Variants of a minibinder against 2-amino-4-hydroxy-6-hydroxymethyldihydropteridine pyrophosphokinase

The surface covered by the binder consisted of the target's C-terminal strand, a largely hydrophobic stretch, together with nearby strand and helix residues. The target was 2-amino-4-hydroxy-6-hydroxymethyldihydropteridine pyrophosphokinase from Aquificaceae, an enzyme of folate biosynthesis, and the binder was a 64-residue minibinder.

Target sequence: MATVYLGLGSNVGDRISYILKAIEKLEEFLEIEKISTVYESKAWGFENQGNFLNFVLKAKTSLLPQELLLKIKKVEKEVGRKERFKWGPREIDIDILLYKDEVIRTKLLKVPHPFLEKRDFFVYPLLEIEPNVIHPIYRKPLKEFKPENTLKPFCCILKV

Starting binder sequence: MEEIELELPDGTIIPAILNDENYLILPSGIIFKVLRKGDILVLFPISKDGEESIMEIKRITFIR

Predicted complex (target, then binder):
């Protein structure tokens, strides 16, 4: 089984409900081991470009990277279904941040995520659940990158 | 009313009470609002101290 890290985000509607539905769907094919605090990032403060809720999860999977991507895209579609087609903002975004220590650069899939070390909403929640993770491309600890941190804790999600 | 235990990253165990109005109350006076869905709890801090606490919670254990 491979260790993977996913970044999740929602910036429209009942953001917590979309996040919980996404977690439920992901559990159908992932063994979720850790979930970071859910953070709110202040985007630009514009109403319809409003604040994201973001978090990172750690999971185990038997899926190959491309298979994982296809399953994730299906989850995004299932959670994001709206009667108002493509005008809707993103009810859920699910990004593959890391797949083991692999570097994958195909037309459809880039792992590590191209912005992994550049976004506070990826770096800091990932470091919360995996403090010593090594960036596979730069071969140095992710903690060394230190993008500006604009995150505020919003809630936490616990399994019982 | 349920009794539950919260475990911090350093292994410290904090007993708490989840009341029938879906508030989780700690002995320190910190209160979280709780949303319960199946086997998942979502804890929303109500105070500044609560915001700091949610980043350190590892798991919830119910005492029965």
């Amino acid at each position: 089984m491979a260790t993977v890290y996913l970044g999740l985000g929602s910036n429209v509607g009942d953001r917590i409900s979309y996040i919980l539905k996404a977690i439920e769907k992901l559990e159908e094919f992932l063994e979720i081991e850790k979930i970071s605090t859910v953070y709110e990032s202040k985007a630009w403060g514009f109403e319809n470009q409003g604040n994201f809720l973001n978090f990172v999860l750690k999971a185990k999977t038997s899926l190959l990277p491309q298979e994982l991507l296809l399953k994730i895209k299906k989850v995004e579609k299932e959670v994001g279904r709206k009667e108002r087609f493509k005008w809707g903002p993103r009810e859920i975004d699910i990004d593959i941040l890391l797949y083991k220590d692999e570097v994958i650069r195909t037309k459809l899939l880039k792992v590590p995520h191209p912005f992994l070390e550049k976004r506070d909403f990826f770096v800091y929640p990932l470091l919360e659940i995996e403090p010593n993770v090594i960036h596979p491309i730069y071969r140095k600890p992710l903690k060394e990158f230190k993008p500006e941190n604009t995150l505020k804790p919003f809630c936490c999600i616990l399994k019982v | 009313m349920e009794e539950i235990e919260l475990e911090l990253p350093d292994g410290t165990i904090i007993p708490a009470i989840l009341n029938d109005e879906n508030y989780l109350i700690l002995p320190s006076g910190i209160i979280f609002k709780v949303l319960r869905k199946g086997d998942i709890l979502v804890l929303f801090p109500i105070s500044k101290d609560g915001e700091e606490s949610i980043m350190e919670i590892k798991r919830i254990t119910f005492i029965r």

In the starting model, the binder's fifth strand paired with the target's terminal strand. Binder L43, L41 and the preceding loop residue D39 formed backbone hydrogen bonds with target C156, L158 and V160, respectively, while side chains from that strand, the first helix and the binder's C-terminal segment packed around them. All structures and rankings here were computed, and none was measured. Each step made one mutation in the working design, the best variant up to that point, and was compared with it.

1. D39->E left the ranking about the same. Both residues bonded to target V160 through the backbone of this loop, an interaction that does not depend on side-chain length. Binder K37 also gained a contact with target L20, without evident benefit, and the starting sequence remained the working design.

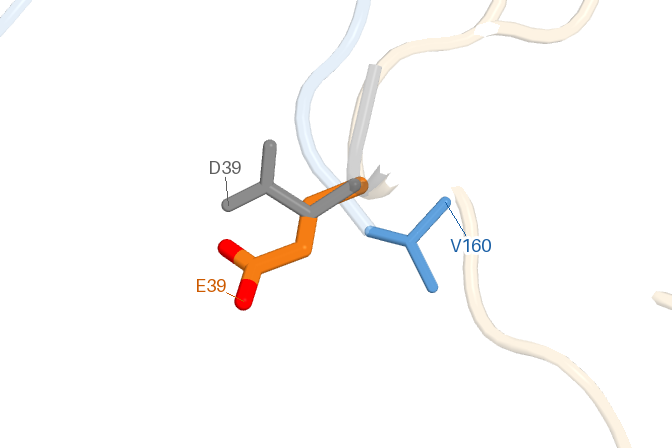
D39->E beside target V160, with the old side chain in gray, the new one in orange and the target in blue. Only one of the repeated predictions is pictured each time, with dashes for its possible hydrogen bonds; the text goes by what most predictions agree on, which may be fewer bonds.

2. P9->K was predicted to strengthen binding greatly. The proline, in a binder loop, had no stable contact with the target, whereas lysine formed a salt bridge with E128 on a target helix. The gain probably came from this added charge pair, although removing proline may also have freed the loop. K9 was carried forward.

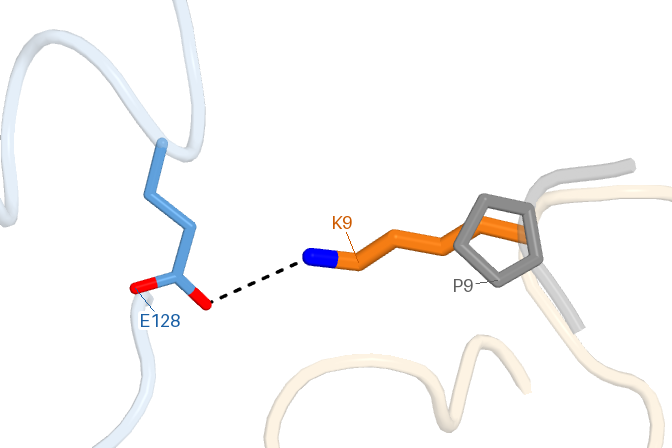
P9->K shown with target E128.

3. I13->K made no appreciable difference to predicted binding. Neither side chain at this position on the second strand engaged the target steadily, so this lysine, unlike K9, had no partner across the interface. I13 was retained.

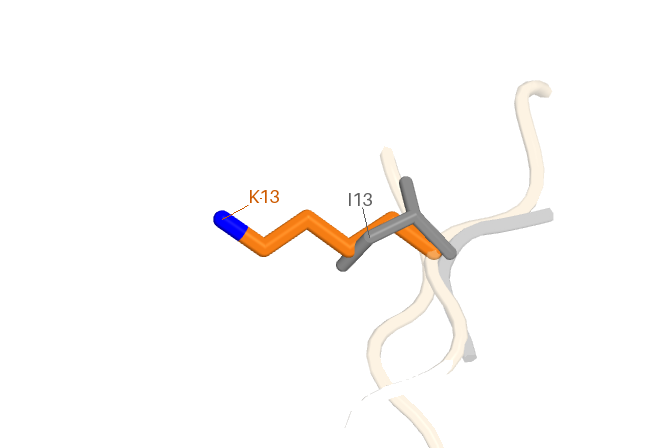
I13->K, with no target residue near enough to be drawn.

4. I54->V ranked about level with the working design. From the first helix, isoleucine touched target T37, P153, C155 and C156, while valine, one carbon smaller, reached only the two cysteines. The other contacts appeared dispensable, but there was no gain, and I54 stayed.

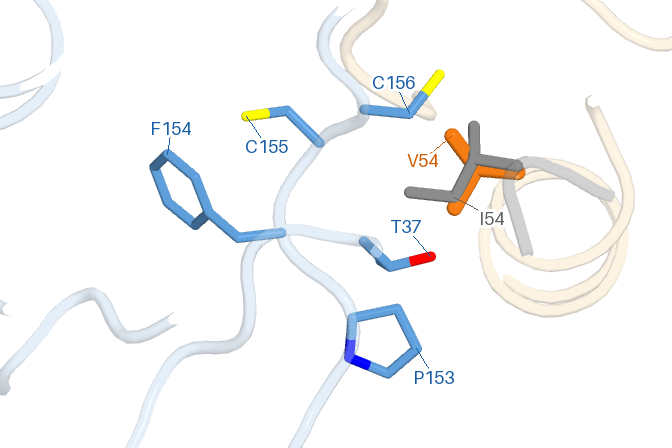
I54->V among target T37, P153, F154, C155 and C156.

5. With V42->S, the design was predicted to bind far worse. Valine, on the pairing strand, had rested against target L20 and C155. Serine only grazed L20, C156 and I157, and binder E51 lost its contact with target P153. A small polar group probably left this hydrophobic site underfilled, and serine also favors strand structure less than valine does. The mutation was discarded.

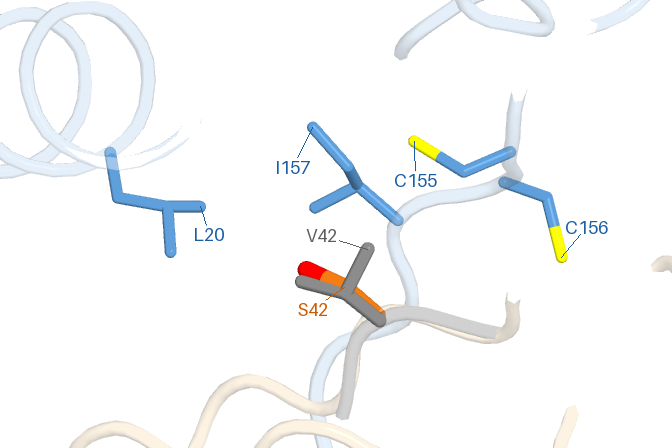
V42->S with target L20, C155, C156 and I157.

6. M55->R had little effect on the ranking. Methionine in the first helix lay against target T37, Y39 and P153, and arginine kept the first two contacts. Its long aliphatic stem may have stood in for methionine. The working design kept M55.

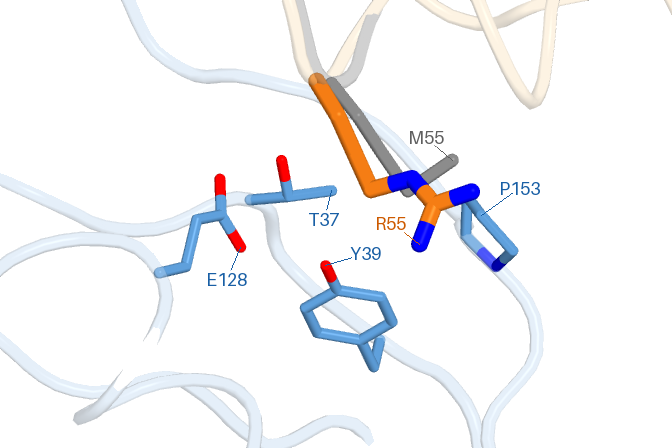
M55->R near target T37, Y39, E128 and P153.

7. I40->T was predicted to bind about as well as the working design. Isoleucine, on the fifth strand, had only brushed target L20, I157 and L158, and threonine instead made a hydrogen bond to target K159. Such a bond competes with water, which may explain why it brought no net advantage. The mutation was not adopted.

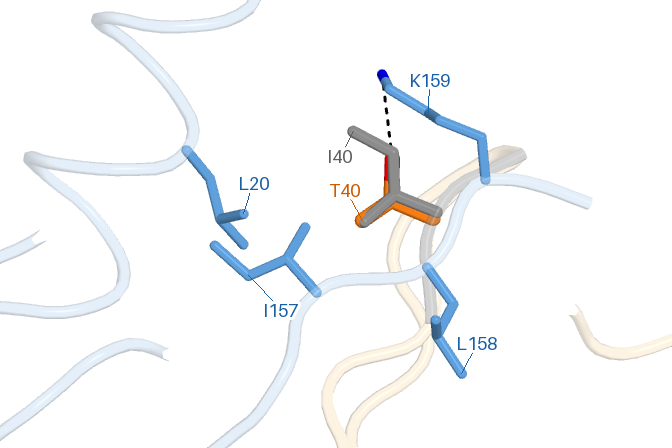
I40->T alongside target L20, I157, L158 and K159.

8. S53->L ranked better. Neither residue at this position in the first helix made a lasting contact with the target, so the contacts did not explain the result. Leucine favors helices more than serine does and might have steadied the segment bearing I54 and M55. L53 joined K9 in the working design.

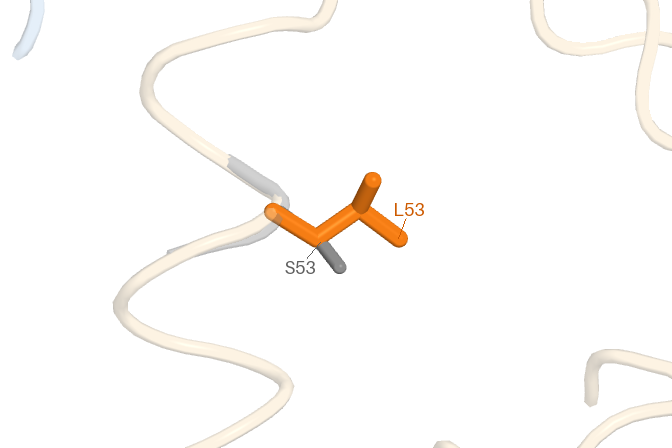
S53->L, with no target residue within drawing range.

9. I4->Y was predicted to strengthen binding. Isoleucine on the first strand had made no steady target contact, but the longer aromatic side chain reached target V160. Packing around V160 also shifted, with binder I60 gaining a contact and F62 losing one. Better coverage of the target's terminal valine was a plausible cause, and Y4 was carried forward with K9 and L53.

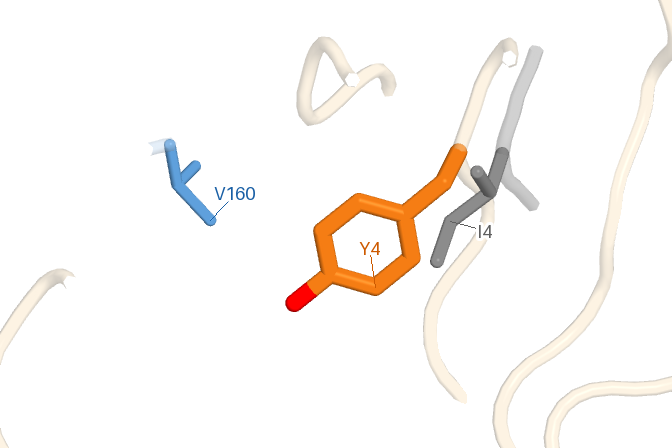
I4->Y next to target V160.

10. After L43->V, the ranking was essentially unchanged. Valine preserved both the backbone hydrogen bond and the packing with target C156 but no longer reached L158. Its preference for strand structure may have offset the lost contact. L43 remained in place.

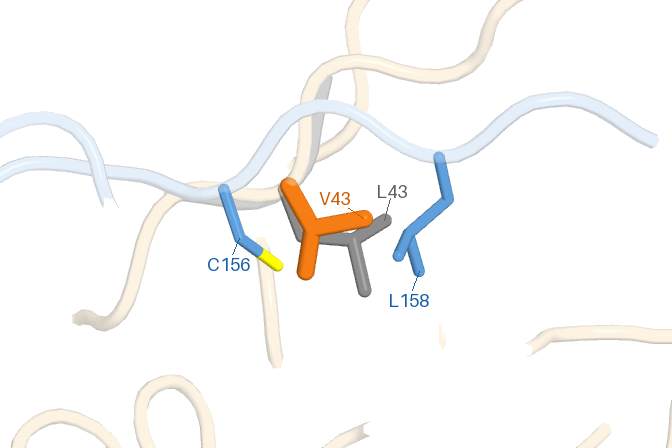
L43->V with target C156 and L158.

11. L43->W ranked far worse. Tryptophan retained the backbone bond to target C156 and the packing against C156 and L158, but contacts disappeared elsewhere: binder Y4 with target V160, E51 with target P153, and I54 with target T37. Since the smaller valine had been tolerated, the likely problem was bulk, with the indole ring displacing other parts of the binder. The mutation was dropped.

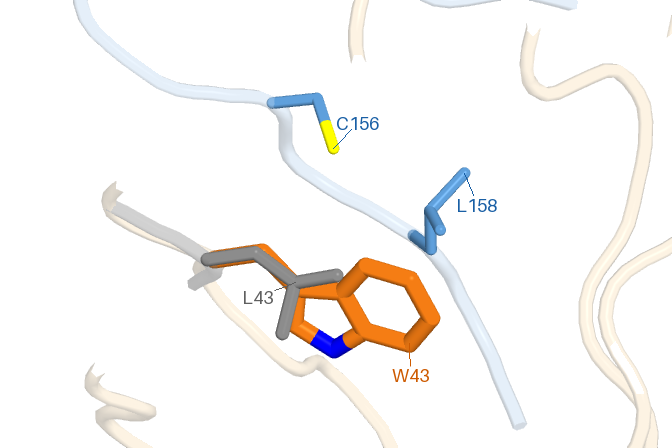
L43->W with target C156 and L158.

12. E51->R neither strengthened nor weakened predicted binding appreciably. Glutamate in the first helix had leaned on target P153, which arginine scarcely reached. Tolerance of a charge reversal suggested that neither the charge nor this contact mattered much, so its loss in steps 5 and 11 was unlikely to explain those outcomes alone. E51 was kept.

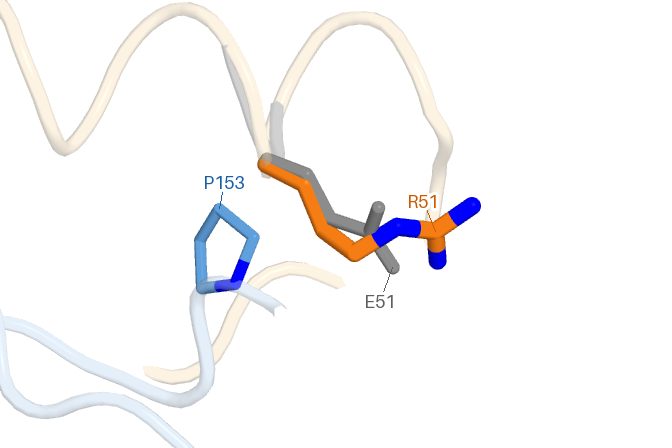
E51->R beside target P153.

13. Y4->F ranked on a par with the working design. Phenylalanine met target V160 as tyrosine had, implying that the benefit in step 9 came from the aromatic ring and did not require the hydroxyl group. Y4 stayed.

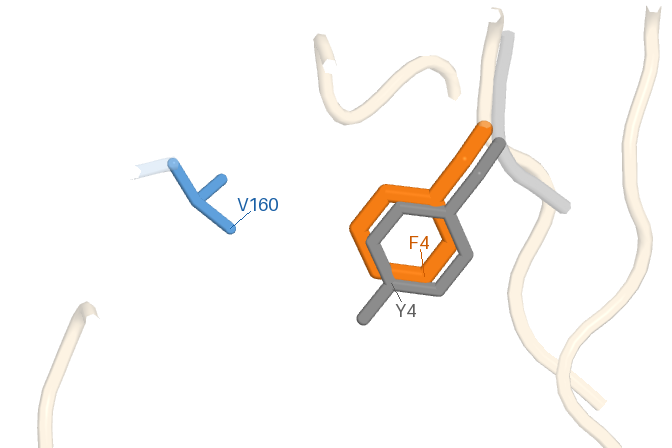
Y4->F next to target V160.

14. I60->V left predicted binding much as it was. Both side chains, on the sixth strand, contacted target L158 and V160, so the shorter branched residue apparently sufficed. The working design retained I60.

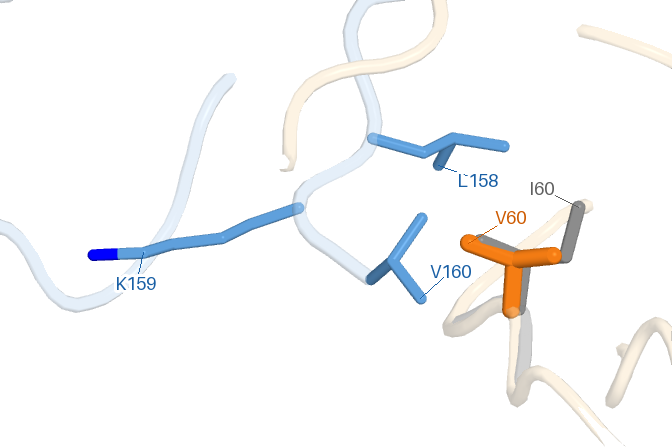
I60->V with target L158, K159 and V160.

15. M55->Q produced no clear change in rank. Glutamine maintained the packing against target T37, Y39 and P153 and added a hydrogen bond to Y39. As in step 7, the new bond may only have repaid the cost of taking a polar group out of water. The mutation was not carried forward.

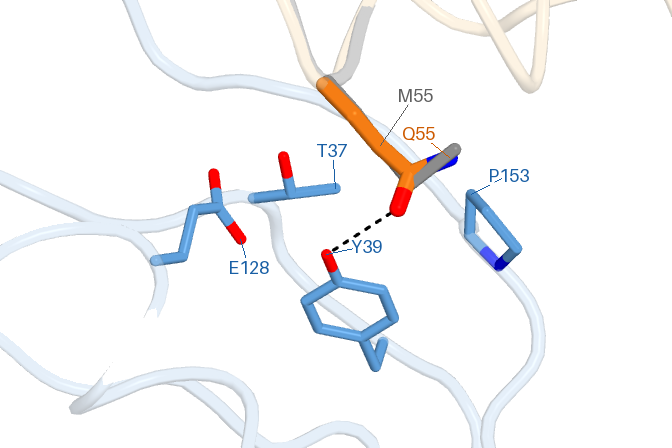
M55->Q near target T37, Y39, E128 and P153.

16. M55->R, now made in a design containing L53 and Y4, again ranked about the same. This time arginine touched only target T37, giving up Y39 and P153. The result suggested that those contacts contributed little, and methionine was left in place.

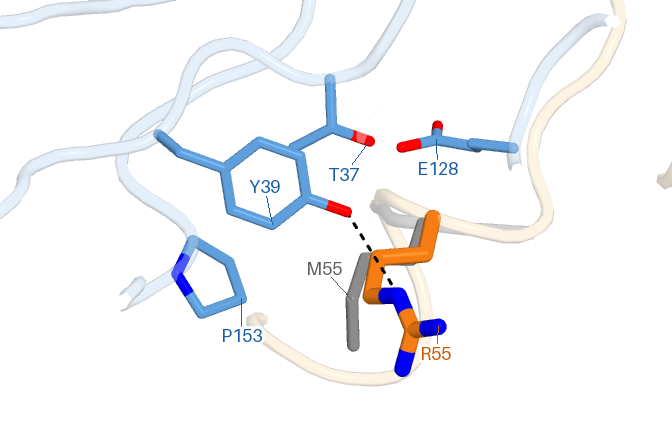
M55->R in the later working design, with target T37, Y39, E128 and P153.

17. I54->V was also repeated in this background, and predicted binding again held steady. Of the isoleucine's contacts with target T37, P153, C155 and C156, valine kept only C156, while binder P45 picked up a contact with target F154. C156 was thus the partner common to every version of this position. I54 was retained.

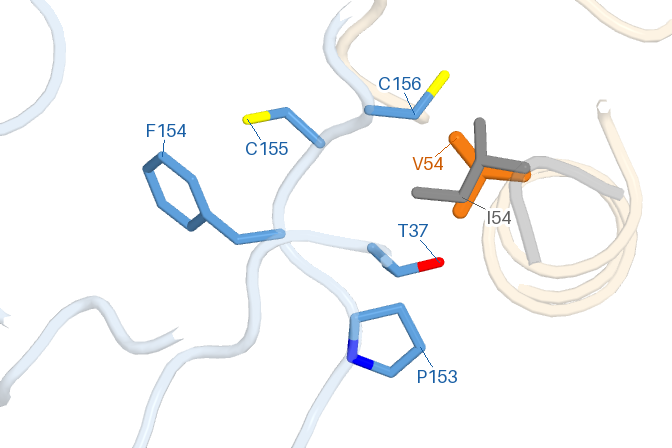
I54->V in the later working design, with target T37, P153, F154, C155 and C156.

18. M55->K ranked alongside the working design. Lysine covered target T37, Y39 and P153 as methionine had, presumably through its methylene chain, and formed no salt bridge with the nearby target E128. The working design was unchanged.

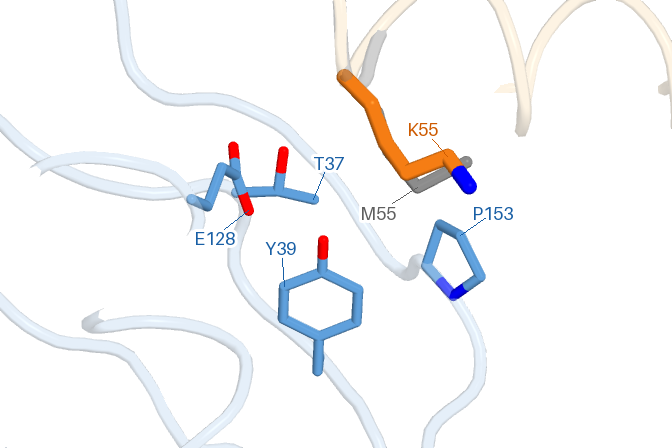
M55->K near target T37, Y39, E128 and P153.

19. With F44->Y, the design was predicted to bind about equally well. Either ring, projecting from the pairing strand, lay against target I16, F154 and C155. The added hydroxyl seemed to be accommodated without gaining a bond to the target, and F44 was kept.

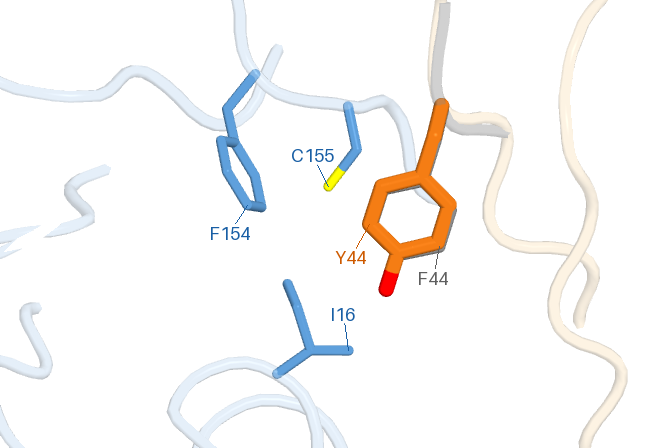
F44->Y among target I16, F154 and C155.

The best design overall was the one obtained in step 9, carrying I4->Y + P9->K + S53->L. It ranked far better than the starting design, and its interface was predicted with confidence.

Final binder sequence: MEEYELELKDGTIIPAILNDENYLILPSGIIFKVLRKGDILVLFPISKDGEELIMEIKRITFIR

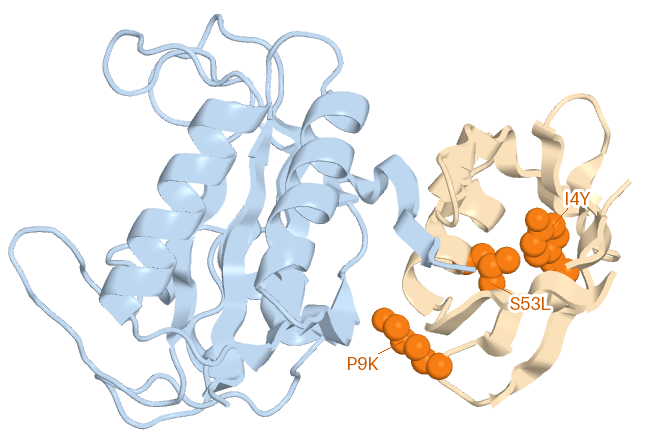
The whole final complex, with the target in pale blue, the binder in pale orange and the side chains that differ from the start (Y4, K9 and L53) as orange spheres.

The predictions favored a binder that paired with the target's terminal strand, through backbone bonds from binder positions 39, 41 and 43 to target V160, L158 and C156, and surrounded it with fitted hydrophobic side chains. These were valine at 42 against target L20, C155 and I157, leucine or valine at 43 against C156, phenylalanine or tyrosine at 44 against I16, F154 and C155, and isoleucine or valine at 54 and 60. Beyond this core, the largest predicted gain came from lysine at binder position 9, opposite target E128. An aromatic ring at 4, reaching target V160, was also favored, as was leucine at 53, which had no steady target contact.

The changes to avoid, according to the predictions, lay on the pairing strand: a small polar residue at binder position 42 and a very bulky one at 43. Position 55 accepted each long, flexible side chain tried, and the substitutions at 13, 39, 40 and 51 were neutral. Added hydrogen bonds to target Y39 or K159 offered no predicted advantage.